Refining a minibinder against an Enterococcus phage head-tail adaptor

The target is a head-tail adaptor from an Enterococcus phage, a type of protein that helps join a phage's capsid to its tail.

Target sequence: MDRIRETFNDGVMYYGRNKDILSDKKKIIGKEFAKEGKLFFRELSIRDQDYRVADGIGKVVDMKIKTVYPPSFKKVAKHNLVGKIDGSIYEVFKVDHDSNYLYFYLTKVGECSGE

Starting binder, 83 residues: HSKKERKKIIRKFKRERKFASEQLEDYKEDFKETMEELKKMDPNDKKIRKEKRELIENAKIIFEDLKNNFEDIKEEFIEKMRQ

In silico complex, binder last:
Amino acid sequence: MDRIRETFNDGVMYYGRNKDILSDKKKIIGKEFAKEGKLFFRELSIRDQDYRVADGIGKVVDMKIKTVYPPSFKKVAKHNLVGKIDGSIYEVFKVDHDSNYLYFYLTKVGECSGE
Amino acid sequence: HSKKERKKIIRKFKRERKFASEQLEDYKEDFKETMEELKKMDPNDKKIRKEKRELIENAKIIFEDLKNNFEDIKEEFIEKMRQ
């Protein structure tokens, strides 16, 4: 028994960014989620170090997830990234990786308004 | 197992198998599209050759993980159906 089994069956995160909806006069009249992709994940335990890192940048870590690292994700901008999981909306405040996996650090910011 | 319990186990297996299938297909499509994009670029560019090599090496590892996920789901189903 040399290895812990790698699975990504805990859920799916739809990720993207919120875009402003503009009126004819360039006034912001709303926001809509612009999906850029989805990733299946395994939920990870949040360690004391994870809490300390989040606190150091003024964030609360509510969820930590691991996914595969699809090749196209290298081109995805990491700023202002939003994730939707099971009807909840998360800010992605940190994305980390190794060669094969992505690690997302999430703070819950709301529920899906498009119900 | 009762008839109701067997139905729950089968529904769970079908859902997990579908989930695992979607993971594999999503990654496979991403890999193919990325490789096709790289094949359109200059084959003599050292950066492009390195990207292709890394893409293939990483894909081998991820495909193994996703295939193992299928096997794990199947094994769990077989065990539960035996009680």

The site includes the target's R5–N9 loop, strand residues such as K38, F40, V68 and Y101, the S99–N100 loop, and P70, P71 and S72, where a loop enters a helix. Two binder helices lie across it. Every structure and binding effect described here is computed, not measured. Each candidate is made from the best design so far, called the reference, and compared with it.

1. The modeled complex suggests that I62→T with D72→N tightens binding relative to the starting design. On helix 2, I62 rests against the target's V68, N100 and Y101, while the smaller threonine keeps only V68. Asparagine at 72 replaces a salt bridge to target R5 with a hydrogen bond, and binder N58 shifts its hydrogen bonding from target S99 to N100. These contacts do not readily explain the gain, and neither substitution can be credited alone. Both enter the reference.

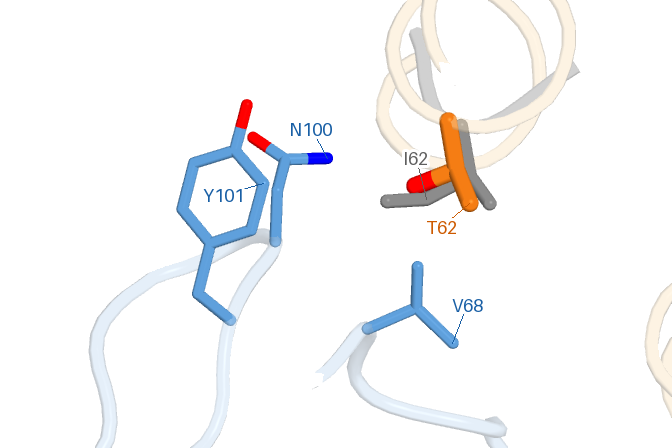
I62→T, with the old side chain in gray, the new one in orange, and target residues V68, N100 and Y101 in blue. Each close-up shows one of several predicted models, with close polar atoms joined by dashes; some don't hold up in repeat predictions, and the text doesn't count them.

2. As I read the prediction, Y27→L is a loss for binding, so tyrosine stays. This helix 1 ring lies against the target's P70 and P71, whereas leucine meets V68 and P70, leaving P71 to binder F31. Binder Q23 and N58 also lose hydrogen bonds. Aromatic rings stack well on prolines, which may be what leucine cannot reproduce.

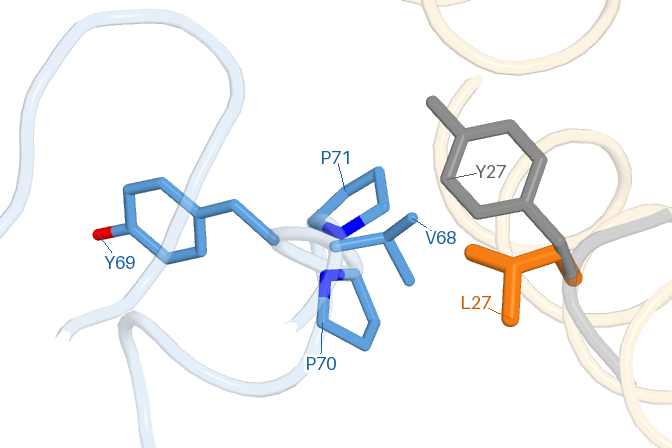
Y27→L beside target residues V68, Y69, P70 and P71.

3. Following N69→H, the binder is expected to hold the target less tightly, and the candidate is dropped. Histidine keeps this helix 2 position's hydrogen bond to target N9 and adds packing against T7 and N9, but binder Q23 loses its own bond to N9. The larger ring may fit the polar loop less comfortably despite touching more of it.

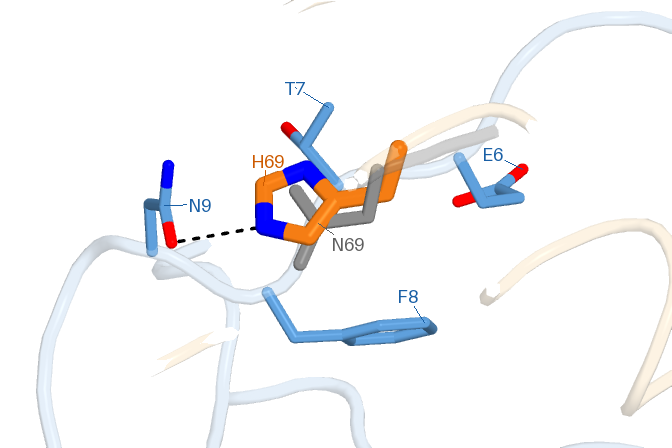
N69→H with target residues E6, T7, F8 and N9.

4. With I61→D, the model suggests looser binding than the reference, which stands. Isoleucine on helix 2 leans on target N100, while aspartate hardly reaches it, and the bond from binder Q23 to target N9 disappears. A likely cost is trading useful packing for a charge with no evident partner.

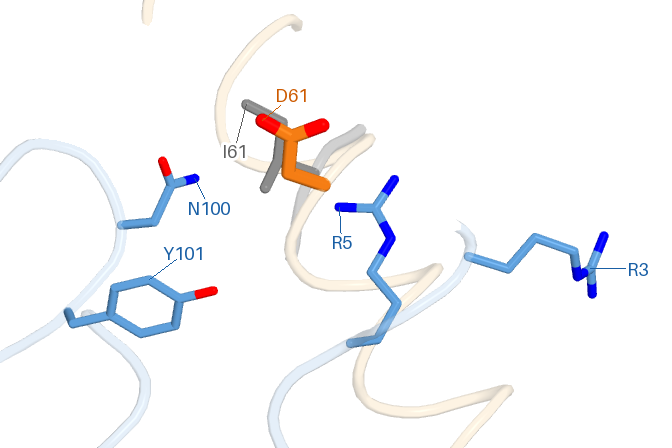
I61→D near target residues R5, N100 and Y101.

5. In the prediction, Q23→V is essentially a non-event for binding, and it is not kept. Glutamine on helix 1 hydrogen-bonds to the target's N9 and F8 backbone and touches F8 and F40. Valine instead makes nonpolar contact with F40 and V68. Binder N69 and N72 lose hydrogen bonds, while T62 gains one and D30 and L66 add packing. The gains and losses appear to cancel.

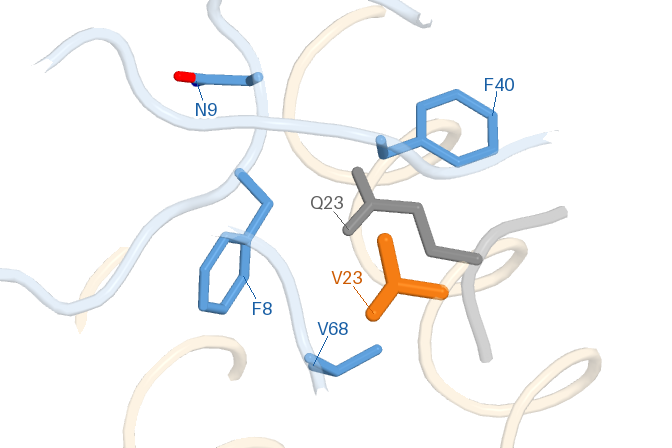
Q23→V among target residues F8, N9, F40 and V68.

6. Following Y27→R and D30→E, predicted binding is far weaker, and neither is retained. In the reference, Y27 covers the target's P70 and P71, while D30, a helical turn away, touches P70 and hydrogen-bonds to the side chain and backbone of S72. The candidate cannot be placed reliably on the target. Longer charged side chains may spoil this close fit, but their separate effects are unknown.

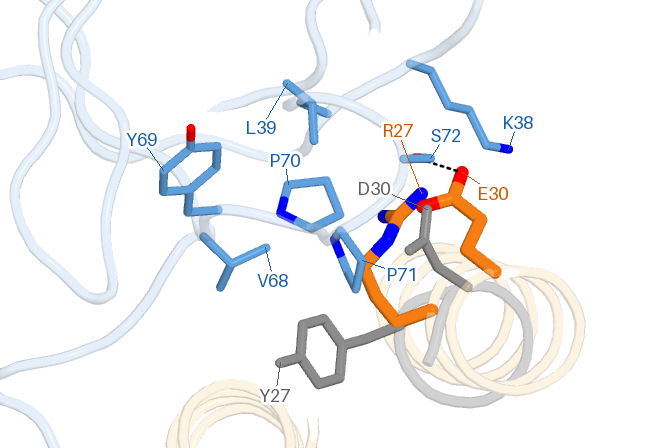
Y27→R and D30→E with target residues including K38, P70, P71 and S72.

7. The modeled complex suggests that D26→W with T62→N greatly loosens binding, so the reference is unchanged. On helix 1, tryptophan gives up a salt bridge to target K38, bonds to its backbone, and spreads over K38, L39, F40, V68 and P70. Asparagine at 62 keeps target V68 and adds bonds to the backbone of Y69 and N100. Binder D30 and N58 each lose an interaction, perhaps because the larger residues displace them. A longer list of contacts need not mean a better design.

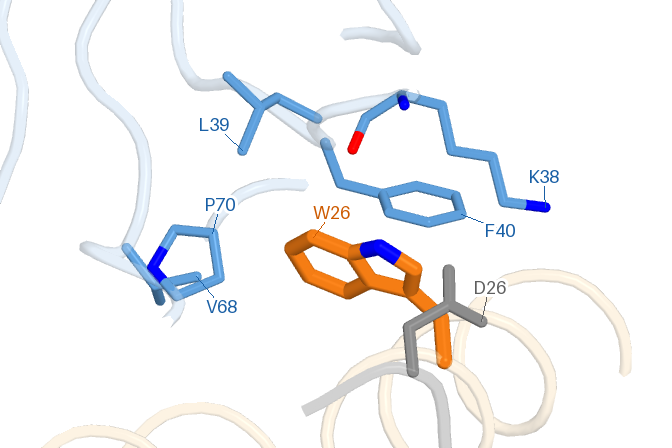
D26→W with target residues K38, L39, F40, V68 and P70.

8. As I read the model, D26→M is a gain for binding, and it joins the reference. Methionine lies against target K38, whose salt bridge passes from binder position 26 to E22. Binder N72 and I73 gain contact with target T7 and N9 respectively, although F19 and Q23 lose some with that loop, including the Q23 bond to N9. A flexible nonpolar chain plausibly suits the lysine's hydrocarbon stem while a neighbor satisfies its charge.

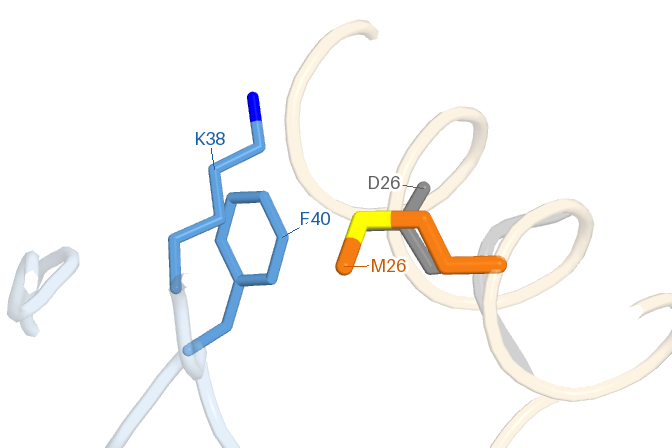
D26→M beside target residues K38 and F40.

9. After Q23→L and D30→I, the binder is expected to bind much less tightly, and the pair is discarded. Beforehand, Q23 touches target F40, and D30 sits against P70 and P71 while bonding to S72. No dependable arrangement emerges afterward. Isoleucine cannot make aspartate's side-chain hydrogen bonds, and position 23 tolerates valine in an earlier reference, so suspicion falls on D30→I, although it is not tested alone.

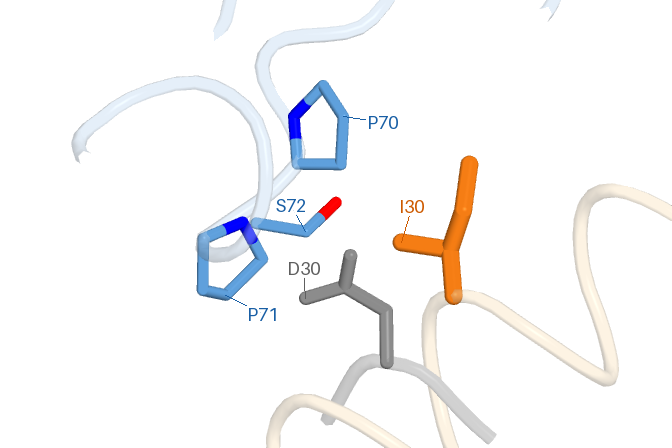
D30→I with target residues P70, P71 and S72.

10. For L55→W, the modeled complex points to much looser binding, and leucine remains. Leucine on helix 2 touches target P71, whereas tryptophan extends over Y69, P70, P71 and K74. Some contacts form elsewhere, but binder Y27 loses P71, E22 loses its salt bridge, and N58 leaves target S99. The bulky ring seems to compete with residues that already fit the site.

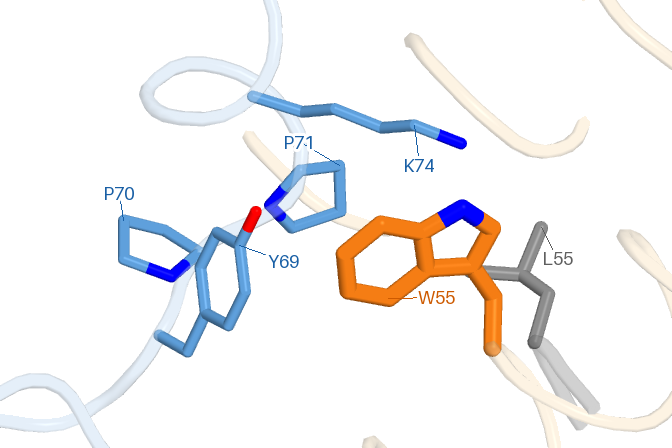
L55→W against target residues Y69, P70, P71 and K74.

11. By my reading, I73→V is a predicted gain for binding, and this candidate becomes the reference. Isoleucine on helix 2 contacts target N9, which the shorter valine only grazes. The new contacts appear on helix 1: R15 bonds to the backbone of target D10, F19 returns to N9, and Q23 recovers its hydrogen bond there. Trimming one carbon may let that helix settle against the loop.

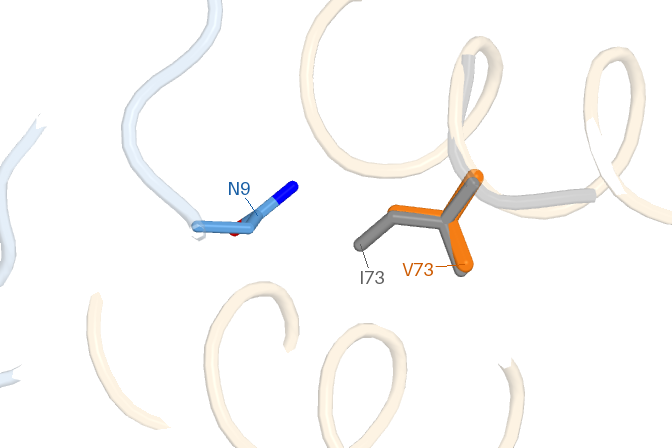
I73→V next to target residue N9.

12. Following Y27→E, the binder is predicted to hold the target far less tightly, so tyrosine is retained. The ring's contact with target P70 and P71 gives way to a complex too uncertain to interpret. Glutamate offers charge where there was a broad aromatic face. Together with the milder loss from leucine, this suggests that the prolines favor nonpolar cover, and a ring in particular.

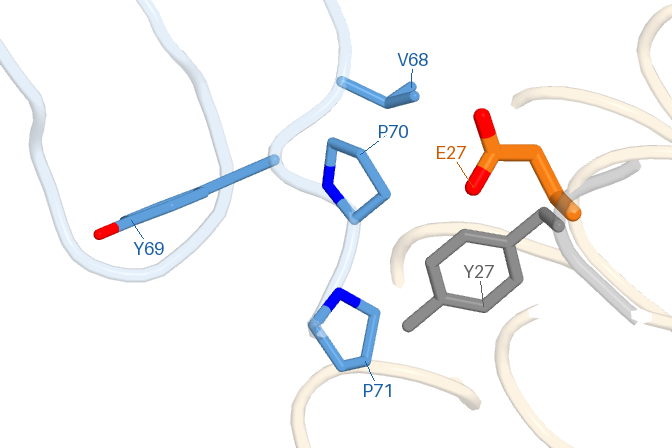
Y27→E with target residues V68, Y69, P70 and P71.

13. The model suggests that N58→F sharply loosens binding, and the reference stands. Asparagine on helix 2 touches target S99 and makes a backbone hydrogen bond with N100. Phenylalanine instead presses against V68, Y69, P71 and N100. Binder Y27 shifts from P71 to V68, T62 loses V68, and R15 loses its bond to target D10. As at position 55, a large ring may be crowding its neighbors.

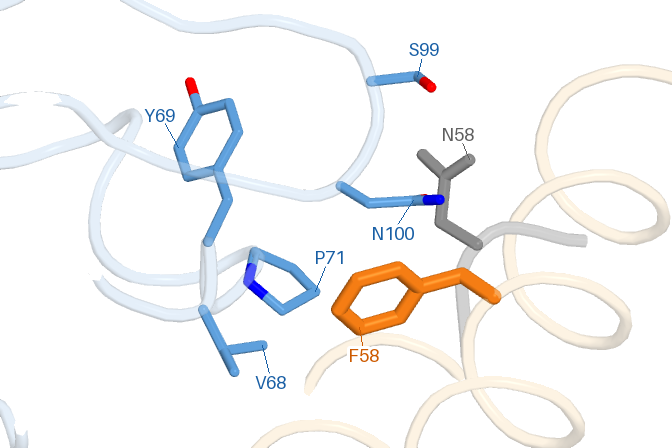
N58→F among target residues V68, Y69, P71, S99 and N100.

14. On the computed evidence, N69→Q is a loss for binding and is set aside. Glutamine preserves asparagine's contact with target T7 and its bond to the F8 backbone, but both this position and binder Q23 lose their hydrogen bonds to target N9. Since histidine also fares worse, asparagine's short reach seems to match this loop.

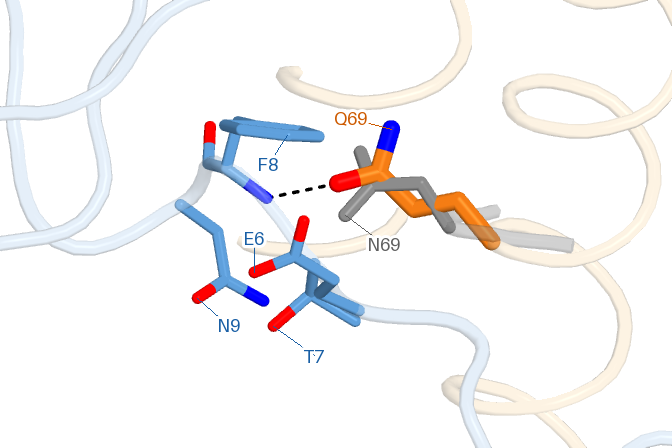
N69→Q beside target residues E6, T7, F8 and N9.

15. Following A20→V and T34→R, expected binding is much weaker, and neither helix 1 substitution is kept. Position 20 still only brushes target N9, and position 34 still meets P71, so their own contacts explain little. Elsewhere, binder R15 and E16 lose target D10 and N9, and Y27 trades P71 for F40 and V68. The added bulk may shift the helix, though either substitution could be responsible.

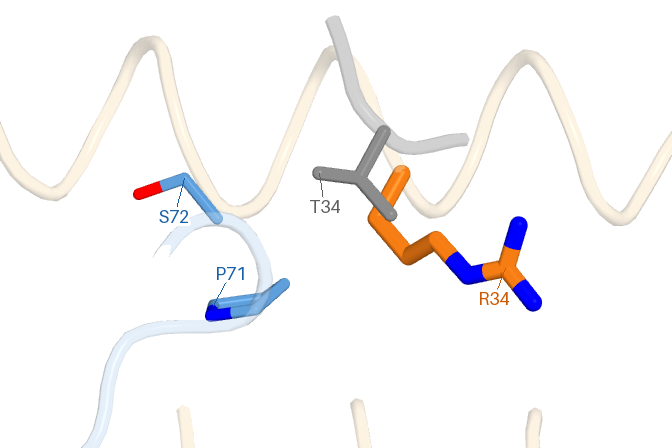
T34→R near target residues P71 and S72.

16. The modeled complex suggests that F31→Y with N68→Q loosens binding, leaving the reference as it is. F31 on helix 1 has no consistent target contact, and tyrosine only skims P71. On helix 2, N68 rests against target R5, a contact glutamine does not sustain. Binder R15 and N72 also lose target D10 and T7. These losses may account for the result, but the blame cannot be divided.

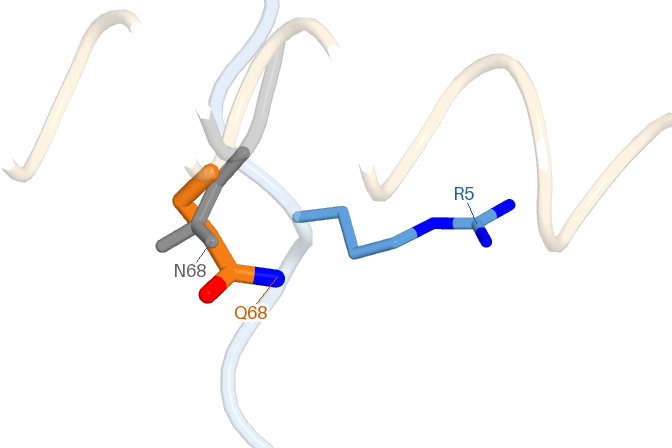
N68→Q beside target residue R5.

17. As I see the prediction, E71→I with E75→Q makes little difference to binding, and the pair is not adopted. Position 71 on helix 2 stays at the fringe of target R5. Glutamine at 75 gives up a salt bridge to R5, and binder N72 loses target T7. That bridge may contribute little, as is common for charge pairs exposed to water.

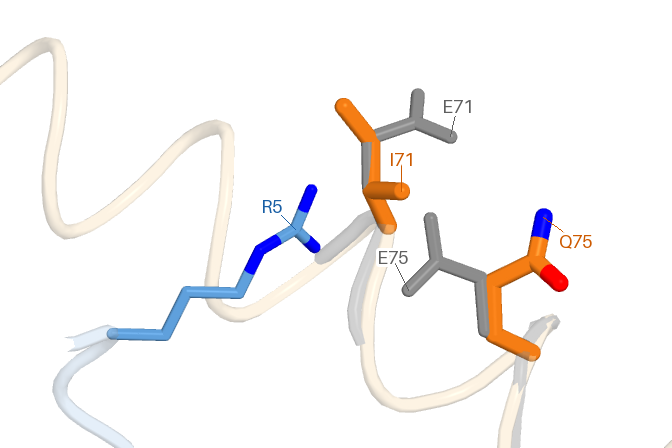
E71→I and E75→Q with target residue R5.

The best design overall is candidate 11, which carries D26→M, I62→T, D72→N and I73→V. It is predicted to bind far better than the starting design, and its interface is modeled with confidence.

Final binder: HSKKERKKIIRKFKRERKFASEQLEMYKEDFKETMEELKKMDPNDKKIRKEKRELIENAKITFEDLKNNFENVKEEFIEKMRQ

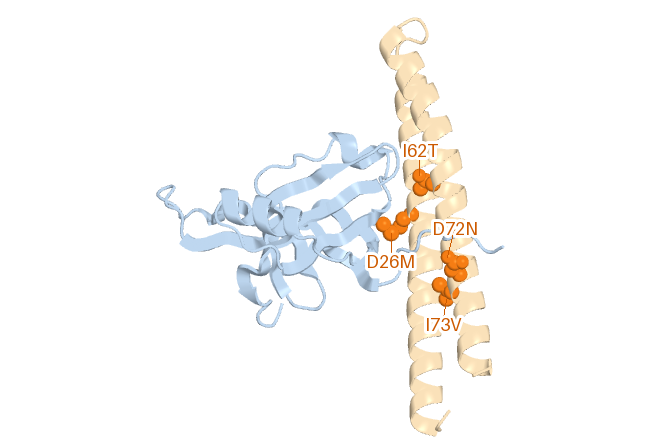
The whole final complex, with the target in pale blue, the binder in pale orange, and side chains that differ from the start as orange spheres.

Around the target's P70, P71 and S72, the predictions favor an aromatic ring at binder position 27, supported by the moderately sized L55 and T34. A short hydrogen-bonding aspartate at 30 also appears useful, although the evidence for positions 30 and 34 comes only from paired substitutions. At target K38, they favor flexible, nonpolar M26, with E22 supplying the opposite charge.

Along the target's R5–N9 loop, the favored binder residues are compact: asparagine at 69 for hydrogen bonding and valine at 73, apparently to leave room. Near target V68 and N100, the predictions favor nonpolar I61 and small, polar N58, while T62 is supported only together with N72. Binder Q23 and the E71 and E75 pair look more tolerant. The changes to avoid are acidic side chains at 27 or 61, longer ones at 69, and large rings at 55 or 58, which add contacts of their own but displace existing ones.